Side-chain replacements in an antibody Fv against a PemK/MazF family toxin

The target was a type II toxin-antitoxin system PemK/MazF family toxin from Actinomycetota, possibly one domain of it: MWGCAVPGAGPHPVVILTVNRIAEPLSAVTVVLVTGSKGPAATHVRIGPEAGVTKYPESYVNCTDLHTVDKPRLRRRLGRLAPAEMRKVESNLRGVLGL

The starting Fv, numbered sequentially along VH and along VL, was: VH: EVQLVQSGAEVKKPGSSVKVSCKASGYTFTDDAMHWVRQAPGQGLEWIGYIDLYEDIIKYAQKFQGRVTLTSDKSTSTAYMELSSLRSEDTAVYYCARSLPVNPSMDVWGQGTTVTVSS VL: DIQMTQSPSSLSASVGDRVTITCRASEHVSYILSWYQQKPGKVPKLLIYNADFLEEGVPSRFSGSGSGTDFTLTISSLQPEDVATYYCQHIKKTPLTFGQGTRLEIK

Computed backbone of the complex, before any changes:
Amino acid sequence: MWGCAVPGAGPHPVVILTVNRIAEPLSAVTVVLVTGSKGPAATHVRIGPEAGVTKYPESYVNCTDLHTVDKPRLRRRLGRLAPAEMRKVESNLRGVLGL
Amino acid sequence: EVQLVQSGAEVKKPGSSVKVSCKASGYTFTDDAMHWVRQAPGQGLEWIGYIDLYEDIIKYAQKFQGRVTLTSDKSTSTAYMELSSLRSEDTAVYYCARSLPVNPSMDVWGQGTTVTVSS
Amino acid sequence: DIQMTQSPSSLSASVGDRVTITCRASEHVSYILSWYQQKPGKVPKLLIYNADFLEEGVPSRFSGSGSGTDFTLTISSLQPEDVATYYCQHIKKTPLTFGQGTRLEIK
């Protein structure tokens, strides 16, 4: 979980989707945005406080909201998702992307 | 290099106002929040308030509500804190400090501005 | 408002000692708490954020732990340059209150 200056969307918490070994040599990574707004369980994953997001009373990974961002836009690591939360994000992304 | 440069020391009389400036450089001013924190001589840190410069949201600690005004000039990347109805207990060093709006840990601090309130 | 209480208020230790400073919140703040160091005559410096994340450039002898209401800053082997006052701050909701500080000195 990172604080990110997302082009066109502004400051958001994000989850990096690009795996570390692929991301390391690249100048940019793919991220999914975090929001304070509820949404359908098929696209929105509720995340706990260990993710480190303080802006919202409740936080959700919005699996419909993907961006490619340059690495310097990743300003600060905030926390991490629990393995169960990350599995839900992966499952929702497969559904959203038709994989 | 990220920097916050504050205005110079002020000596004020009780009942007057002070306006402290904080000029930001080396980053995008409107991506972040600006906090104000004070420290009376020999005392701890006291949070005054912040301005979220992306959303234009301002919050104050209740103790300062009604006496403090936080403003900014985005064209000059400068934040301001104005404190009115000054009293001797307002004598302190006043800091500006930035954070991400999504996590308000203050990672860059200005050099501080000494405000002395005396008759 | 959430009050933050630090313990001890001051402490004296020898170079090489393990030092522990605690911080207690009056309400559950999850783990969203920061630690700052202020050396004599200097501005505060962020050490640790979100309870246990080390700020870039901070020596690895500093660590943080805790969640909920009870938090700890640890210096694994005290160095002479660690003479400072240490402040915790919750960052859960405004006002973002600081603890009263812990003054650390070398014996």
């Amino acid at each position: 979980m990172w604080g990110c200056a997302v082009p066109g969307a502004g400051p958001h918490p994000v989850v990096i989707l690009t795996v570390n070994r692929i991301a390391e040599p690249l100048s940019a990574v793919t991220v999914v945005l975090v929001t304070g707004s509820k949404g359908p369980a098929a696209t929105h994953v509720r995340i706990g406080p260990e993710a480190g997001v303080t802006k919202y009373p409740e936080s959700y990974v919005n699996c419909t909201d993907l961006h490619t961002v340059d690495k310097p836009r990743l300003r600060r690591r905030l926390g991490r998702l629990a393995p169960a939360e990350m599995r839900k994000v992966e499952s929702n992304l497969r559904g959203v992307l038709g994989l | 290099e990220v920097q916050l440069v504050q205005s110079g020391a002020e000596v004020k009389k009780p009942g007057s106002s002070v306006k402290v400036s904080c000029k930001a450089s080396g980053y995008t001013f409107t991506d972040d929040a600006m906090h104000w924190v004070r420290q009376a001589p020999g005392q701890g840190l006291e949070w005054i308030g912040y301005i979220d410069l992306y959303e234009d949201i301002i919050k104050y600690a209740q103790k300062f509500q009604g006496r403090v005004t936080l403003t900014s000039d985005k064209s000059t990347s400068t934040a301001y804190m104005e404190l009115s109805s000054l009293r001797s207990e307002d004598t302190a060093v006043y800091y500006c400090a930035r954070s991400l709006p999504v996590n308000p840990s203050m990672d860059v601090w200005g050099q501080g501005t000494t405000v002395t309130v005396s008759s | 408002d959430i009050q933050m209480t630090q313990s001890p208020s001051s402490l004296s230790a020898s170079v090489g000692d393990r030092v522990t400073i605690t911080c207690r919140a009056s309400e559950h703040v999850s783990y969203i708490l920061s630690w700052y160091q202020q050396k004599p005559g200097k501005v505060p410096k962020l050490l640790i954020y979100n309870a246990d994340f080390l700020e870039e450039g901070v020596p690895s002898r500093f660590s943080g732990s805790g969640s909920g209401t009870d938090f700890t800053l640890t210096i694994s082997s005290l160095q002479p340059e660690d003479v400072a006052t240490y402040y915790c701050q919750h960052i859960k909701k405004t006002p973002l209150t600081f603890g009263q500080g812990t003054r650390l000195e070398i014996k």

Every structure and binding effect described here was computed, and none was measured.

1. Against the starting design, VH Pro101Asp with VL Ile32Ala likely won on predicted binding. The proline had rested on target Pro11; the aspartate kept that contact and added a salt bridge to target Lys55. The alanine gave up most of the isoleucine's contact with target Thr54. Elsewhere, VH Tyr54 and VL Asn50 gained hydrogen bonds to the target backbone at Ala9 and Gly52, respectively. The new charge pair plausibly helped, although neither replacement was tested alone. Both were carried forward.

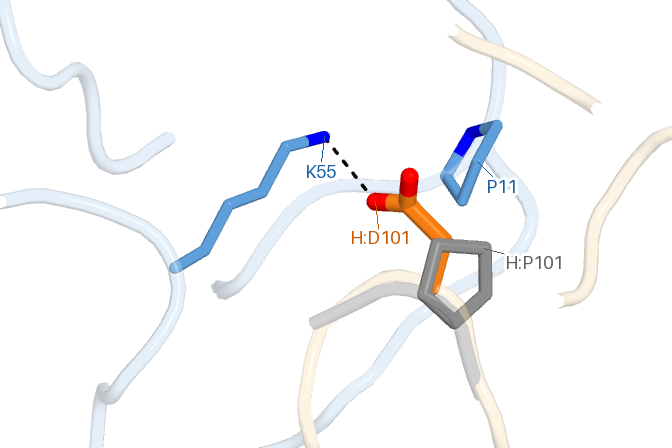
VH Pro101Asp is shown with the old side chain in gray, the new one in orange, and target Pro11 and Lys55 in blue. Here and below, any dashes link polar atoms that lie close in one sampled model; the text follows the consensus of the predictions, so the two can differ.

2. Put simply, VH Asn103Trp with VH Asp107Tyr was predicted to make the Fv stick far less tightly. The asparagine had lain against target Leu78, and the aspartate had formed a salt bridge with target Arg76. The variant could not be placed reliably on the target, so crowding and loss of the charge pair were only possible explanations. Neither replacement was kept.

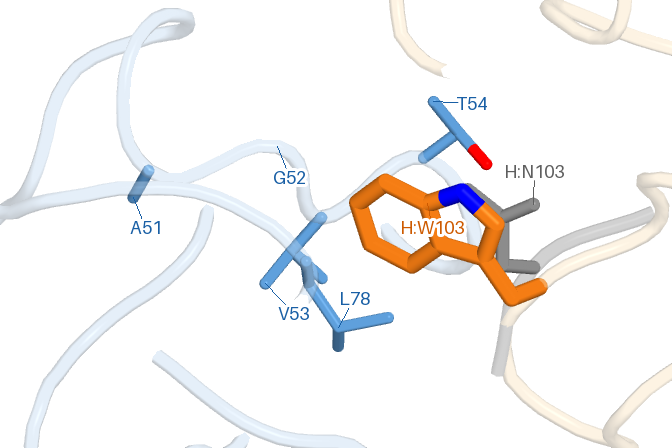
VH Asn103Trp is shown with target Ala51, Gly52, Val53, Thr54 and Leu78.

3. Following VL Phe53Leu, computed binding was essentially unaltered. The ring had spanned target Arg77, Leu78, Gly79 and Arg80, whereas leucine reached only the first two, suggesting that the outer contacts added little. The best design so far retained phenylalanine.

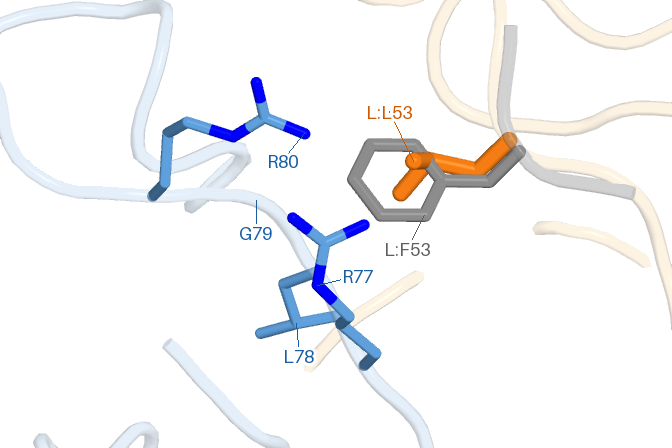
VL Phe53Leu is shown beside target Arg77, Leu78, Gly79 and Arg80.

4. The effect of VL Tyr31Lys was to raise predicted affinity. Tyrosine had leaned on target Pro49 and Glu50, while lysine touched only Glu50. No salt bridge appeared, but a positive charge may have suited this acidic neighbor better than an aromatic ring did. The lysine was carried forward.

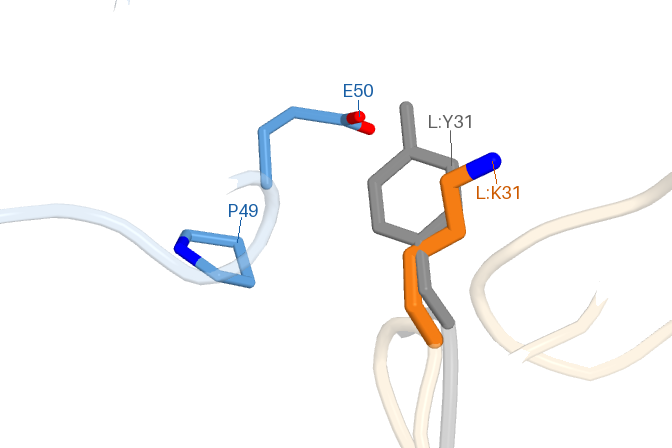
VL Tyr31Lys is shown beside target Pro49 and Glu50.

5. VH Tyr54Trp with VH Asn103Arg was predicted to disfavor complex formation strongly. The tyrosine had covered target Gly10 and Pro11 and hydrogen-bonded to the Ala9 backbone, while the asparagine had met target Leu78. No dependable model of the new complex emerged. As in step 2, a larger residue at VH 103 may have fitted poorly, but a second replacement clouded both cases. The pair was discarded.

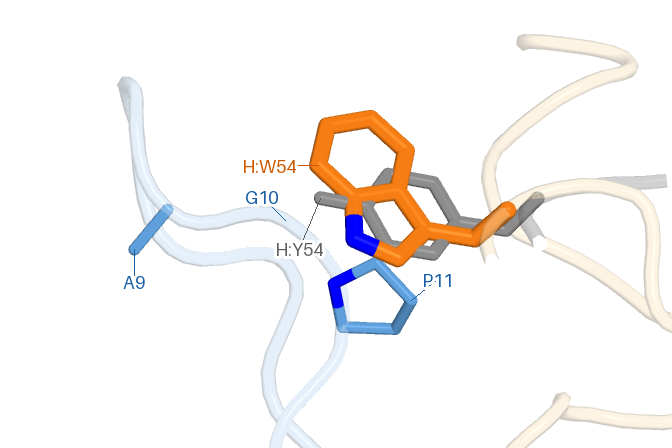
VH Tyr54Trp is shown with target Ala9, Gly10 and Pro11.

6. The sequence containing VL Ser30Gly and VL Lys31Phe was modelled to bind more loosely. Glycine lost the serine's contact with target Pro49. Phenylalanine touched both Pro49 and Glu50, as tyrosine once had, but offered Glu50 no opposite charge. This fitted the electrostatic reading of step 4, although losing the serine may also have mattered. Neither replacement was adopted.

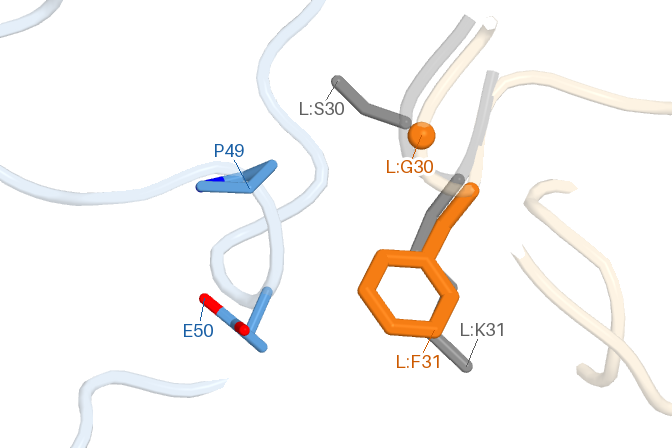
VL Ser30Gly and VL Lys31Phe are shown with target Pro49 and Glu50.

7. Against the best design so far, VH Asp32Glu with VH Arg98Ser likely lost heavily on predicted binding. The aspartate had formed a salt bridge with target Arg75, and VH Arg98 had held a like charge near that same residue. Removing the apparent repulsion might have seemed helpful, yet the variant had no trustworthy binding geometry, leaving the cause unresolved. Both original residues stayed.

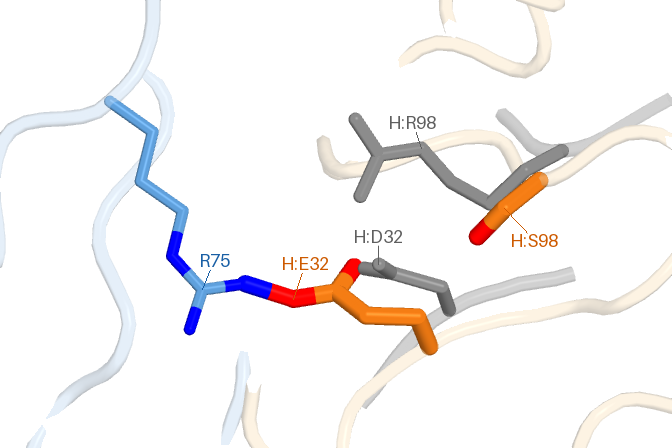
VH Asp32Glu and VH Arg98Ser are shown with target Arg75.

8. In short, VL Tyr49Ile was predicted to make the Fv hold the target far less tightly. This framework tyrosine had lain against target Arg76 and hydrogen-bonded to the Arg77 backbone. Isoleucine touched target Leu78 instead, and the salt bridge from VL Glu55 to Arg76 disappeared, as did the contact of VH Val102 with target Pro11. New contacts with target Gly52 evidently did not compensate. The tyrosine, which seemed to organize its surroundings, was retained.

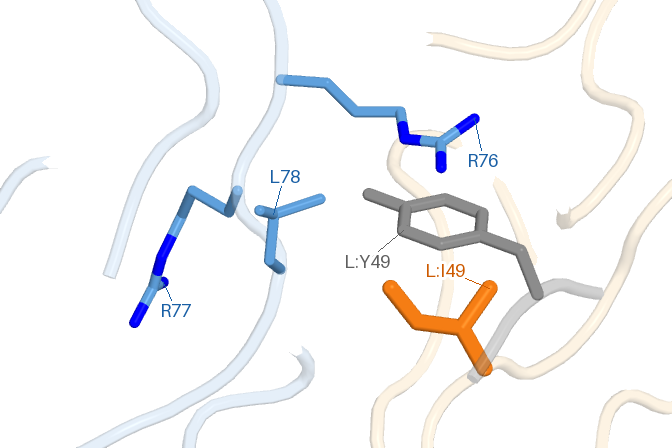
VL Tyr49Ile is shown beside target Arg76, Arg77 and Leu78.

9. Following VL Phe53Leu and VL Lys92Arg, predicted binding was enhanced. Leucine again held target Arg77 and Leu78 while releasing Gly79. The lysine had grazed target Thr54, and the arginine only brushed Thr54, Tyr56 and Pro57. Elsewhere, VL Ser67 gained a hydrogen bond to target Glu50. The tie in step 3 pointed to the arginine or the combination, though such faint contacts did not explain the gain. Both replacements were carried forward.

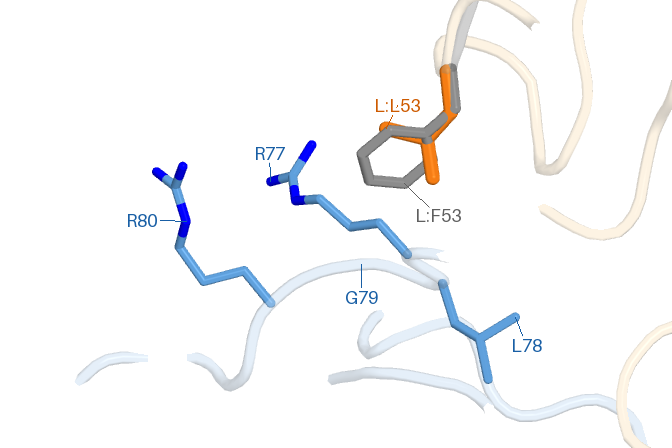
VL Phe53Leu is shown with target Arg77, Leu78, Gly79 and Arg80.

10. What VL Ser30Asp and VL Tyr49Ser did was lower predicted affinity sharply. The aspartate stayed against target Pro49 but lost the serine's hydrogen bond to target Glu50, whose charge probably repelled it. At VL 49, serine scarcely reached target Arg77, forfeiting the tyrosine's packing and backbone hydrogen bond. VL Asn50 also lost its bonds to the target backbone, although VH Val102 and VH Asn103 gained hydrogen bonds. The pair was dropped.

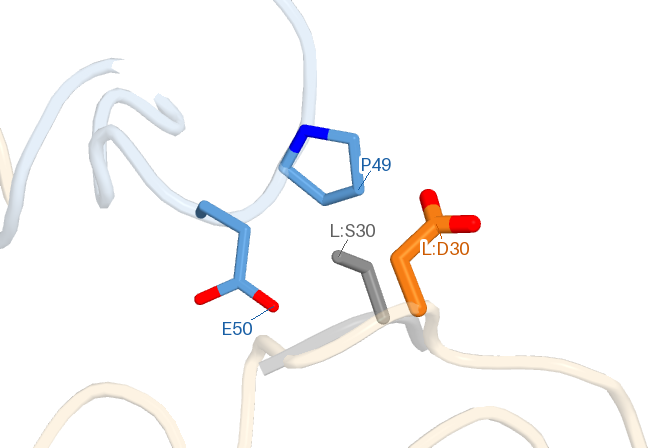
VL Ser30Asp is shown beside target Pro49 and Glu50.

11. VH Leu100Ala with VL Leu53Phe was expected to disfavor complex formation greatly. VH Leu100 had nestled against target Arg75 and Arg76, whereas alanine made no lasting contact. The phenylalanine regained target Gly79. Since the two VL 53 residues had tied in step 3, lost packing against the arginines was the likelier cause. Both leucines stayed.

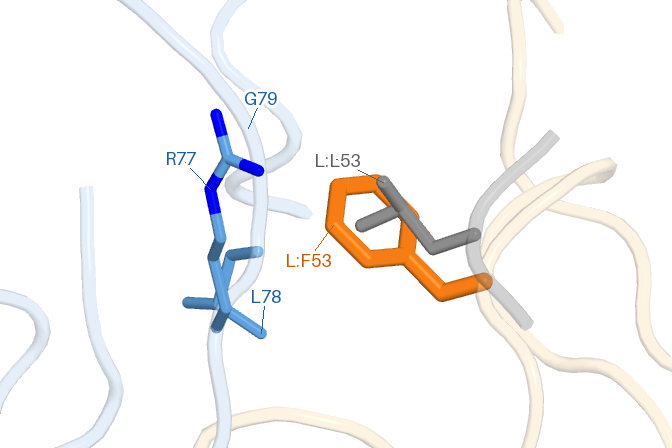
VL Leu53Phe is shown with target Arg77, Leu78 and Gly79.

12. The sequence containing VH Pro104Leu and VL Lys31Tyr was predicted to bind more loosely. Proline and leucine alike only skimmed target Thr54. Tyrosine settled on target Pro49 and Glu50, where lysine had by then been making only glancing contact with Glu50, and the VL Ser67 hydrogen bond vanished. More packing again seemed a poor exchange for positive charge, though the proline's loss could have contributed. Neither replacement was kept.

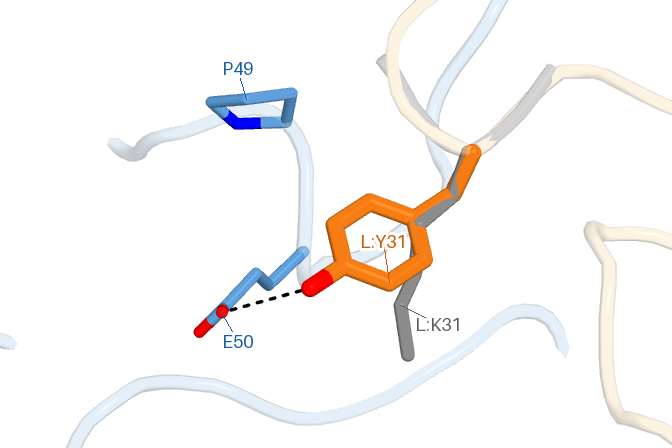
VL Lys31Tyr is shown beside target Pro49 and Glu50.

13. Against the best design so far, VL Leu53Val likely lost by a wide margin on computed binding. Leucine had pressed against target Arg77 and Leu78, but valine hardly reached Arg77. The shorter, beta-branched side chain apparently could not span a gap that leucine and phenylalanine both filled. Leucine was retained.

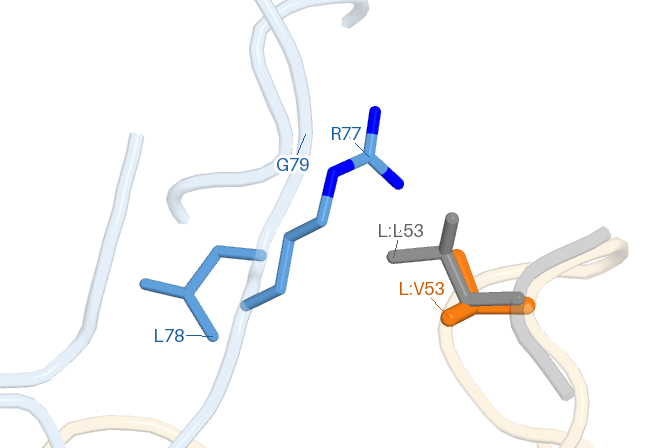
VL Leu53Val is shown with target Arg77, Leu78 and Gly79.

14. Put simply, VH Tyr54Phe with VL Tyr49Phe was predicted to make the Fv stick less tightly. The VH ring remained on target Gly10 and Pro11, and the VL ring on target Arg76, though no longer on Arg77. Both hydrogen bonds to the target backbone, at Ala9 and Arg77, were lost. At least one hydroxyl therefore appeared useful, and both tyrosines stayed.

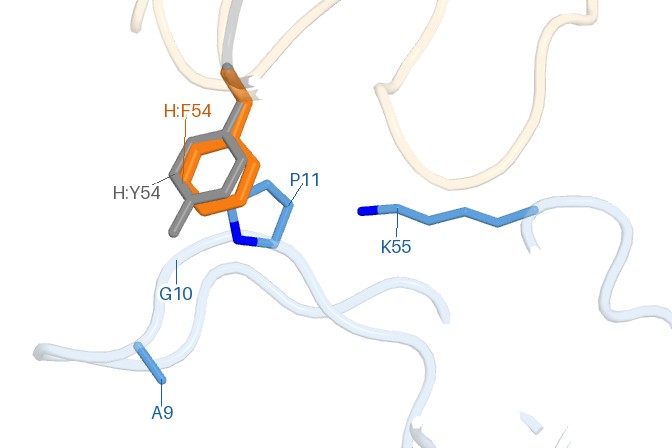
VH Tyr54Phe is shown with target Ala9, Gly10, Pro11 and Lys55.

15. Following VH Ile57Thr, modelled binding was about the same. Neither side chain made steady contact with the target, which probably explained the indifference to size and polarity. The replacement was not carried forward.

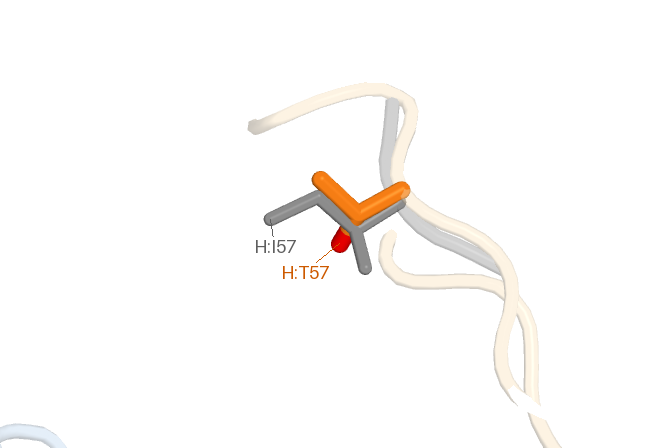
VH Ile57Thr is shown with no target residue close enough to be drawn.

16. The effect of VH Ser105Ala was to leave predicted affinity roughly unchanged. Despite lying in CDR-H3, neither residue engaged the target consistently, so the hydroxyl seemed dispensable. The best design so far kept serine.

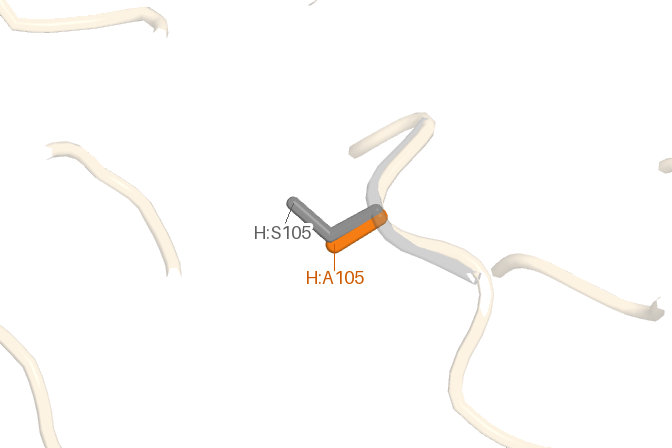
VH Ser105Ala is shown without target residues, none being near enough to draw.

17. VH Asp107Glu with VL Tyr49Gln was computed to disfavor complex formation strongly. Glutamate preserved the salt bridge to target Arg76 and added packing there. Glutamine hydrogen-bonded to the target backbone at Arg77 and Leu78, but lay against Leu78 rather than Arg76 and Arg77. As in step 8, VL Glu55 lost its salt bridge. Extra hydrogen bonds seemingly could not stand in for the ring, although the glutamate's share was unknown. The pair was set aside.

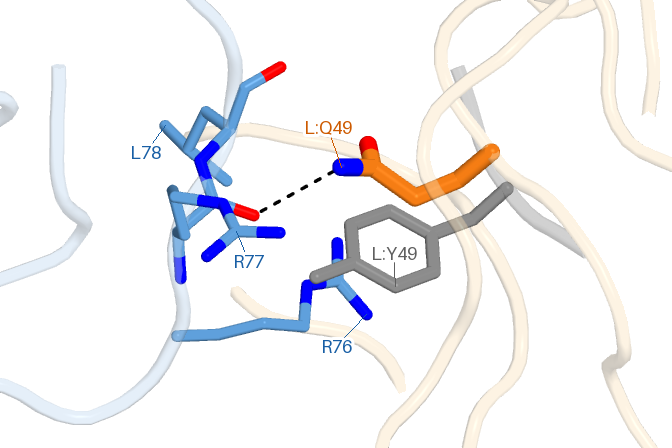
VL Tyr49Gln is shown beside target Arg76, Arg77 and Leu78.

18. The sequence containing VH Asp32Pro and VH Arg98Lys was predicted to bind far more loosely. Neither new residue held contact with the target, so the salt bridge to target Arg75 went along with the nearby like charge. VH Leu100 also slipped off Arg75, and VH Asp101 parted from target Lys55, suggesting a wider disturbance of the loops. Neither replacement was kept.

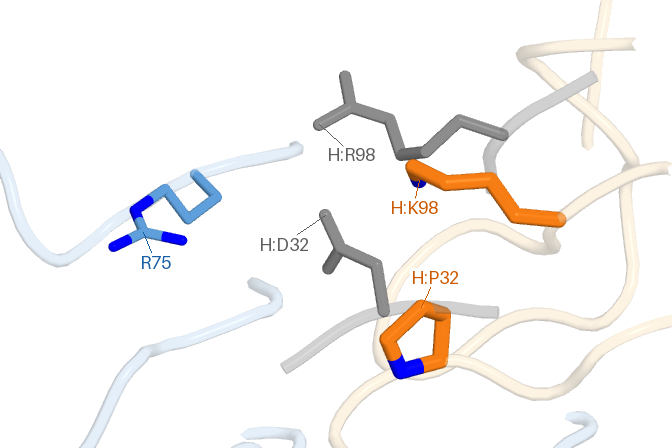
VH Asp32Pro and VH Arg98Lys are shown with target Arg75.

The best design overall came from step 9 and carried VH Pro101Asp with VL Tyr31Lys, Ile32Ala, Phe53Leu and Lys92Arg. Its predicted binding was far better than that of the starting Fv, and its interface was modelled with moderate confidence.

Its sequence was: VH: EVQLVQSGAEVKKPGSSVKVSCKASGYTFTDDAMHWVRQAPGQGLEWIGYIDLYEDIIKYAQKFQGRVTLTSDKSTSTAYMELSSLRSEDTAVYYCARSLDVNPSMDVWGQGTTVTVSS VL: DIQMTQSPSSLSASVGDRVTITCRASEHVSKALSWYQQKPGKVPKLLIYNADLLEEGVPSRFSGSGSGTDFTLTISSLQPEDVATYYCQHIRKTPLTFGQGTRLEIK

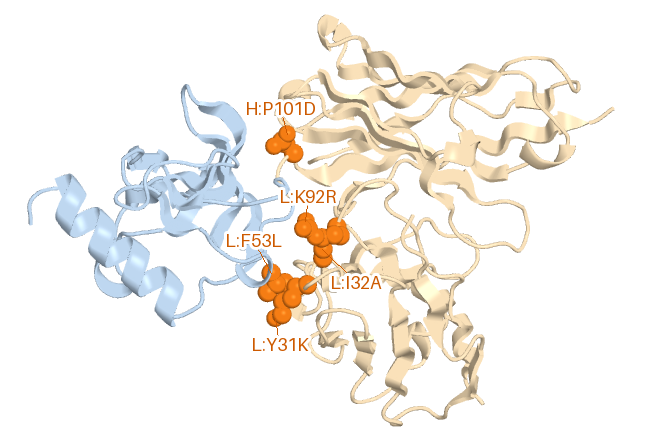
The final complex is shown with the target in pale blue, the Fv in pale orange, and side chains that differ from the start as orange spheres.

The predictions favored a binder that met the target's basic residues with acids: VH Asp32 at Arg75, VH Asp107 and VL Glu55 at Arg76, and VH Glu55 and VH Asp101 at Lys55. Near target Glu50, they preferred lysine to an aromatic ring at VL 31, with VL Ser30 and VL Ser67 supplying hydrogen bonds.

They also favored nonpolar side chains long enough to reach the target strand from Arg75 to Leu78, namely leucine at VH 100 and leucine or phenylalanine at VL 53, while VH Val102 covered target Pro11 to Pro13. Tyrosines at VL 49 and VH 54 combined ring packing with hydrogen bonds to the target backbone.

The predictions weighed most clearly against removing the ring at VL 49 or shortening VL 53 to valine. On the evidence of paired replacements only, they also discouraged bulk at VH 103, alanine at VH 100, an acid at VL 30, and changing VH Asp32 and VH Arg98 together.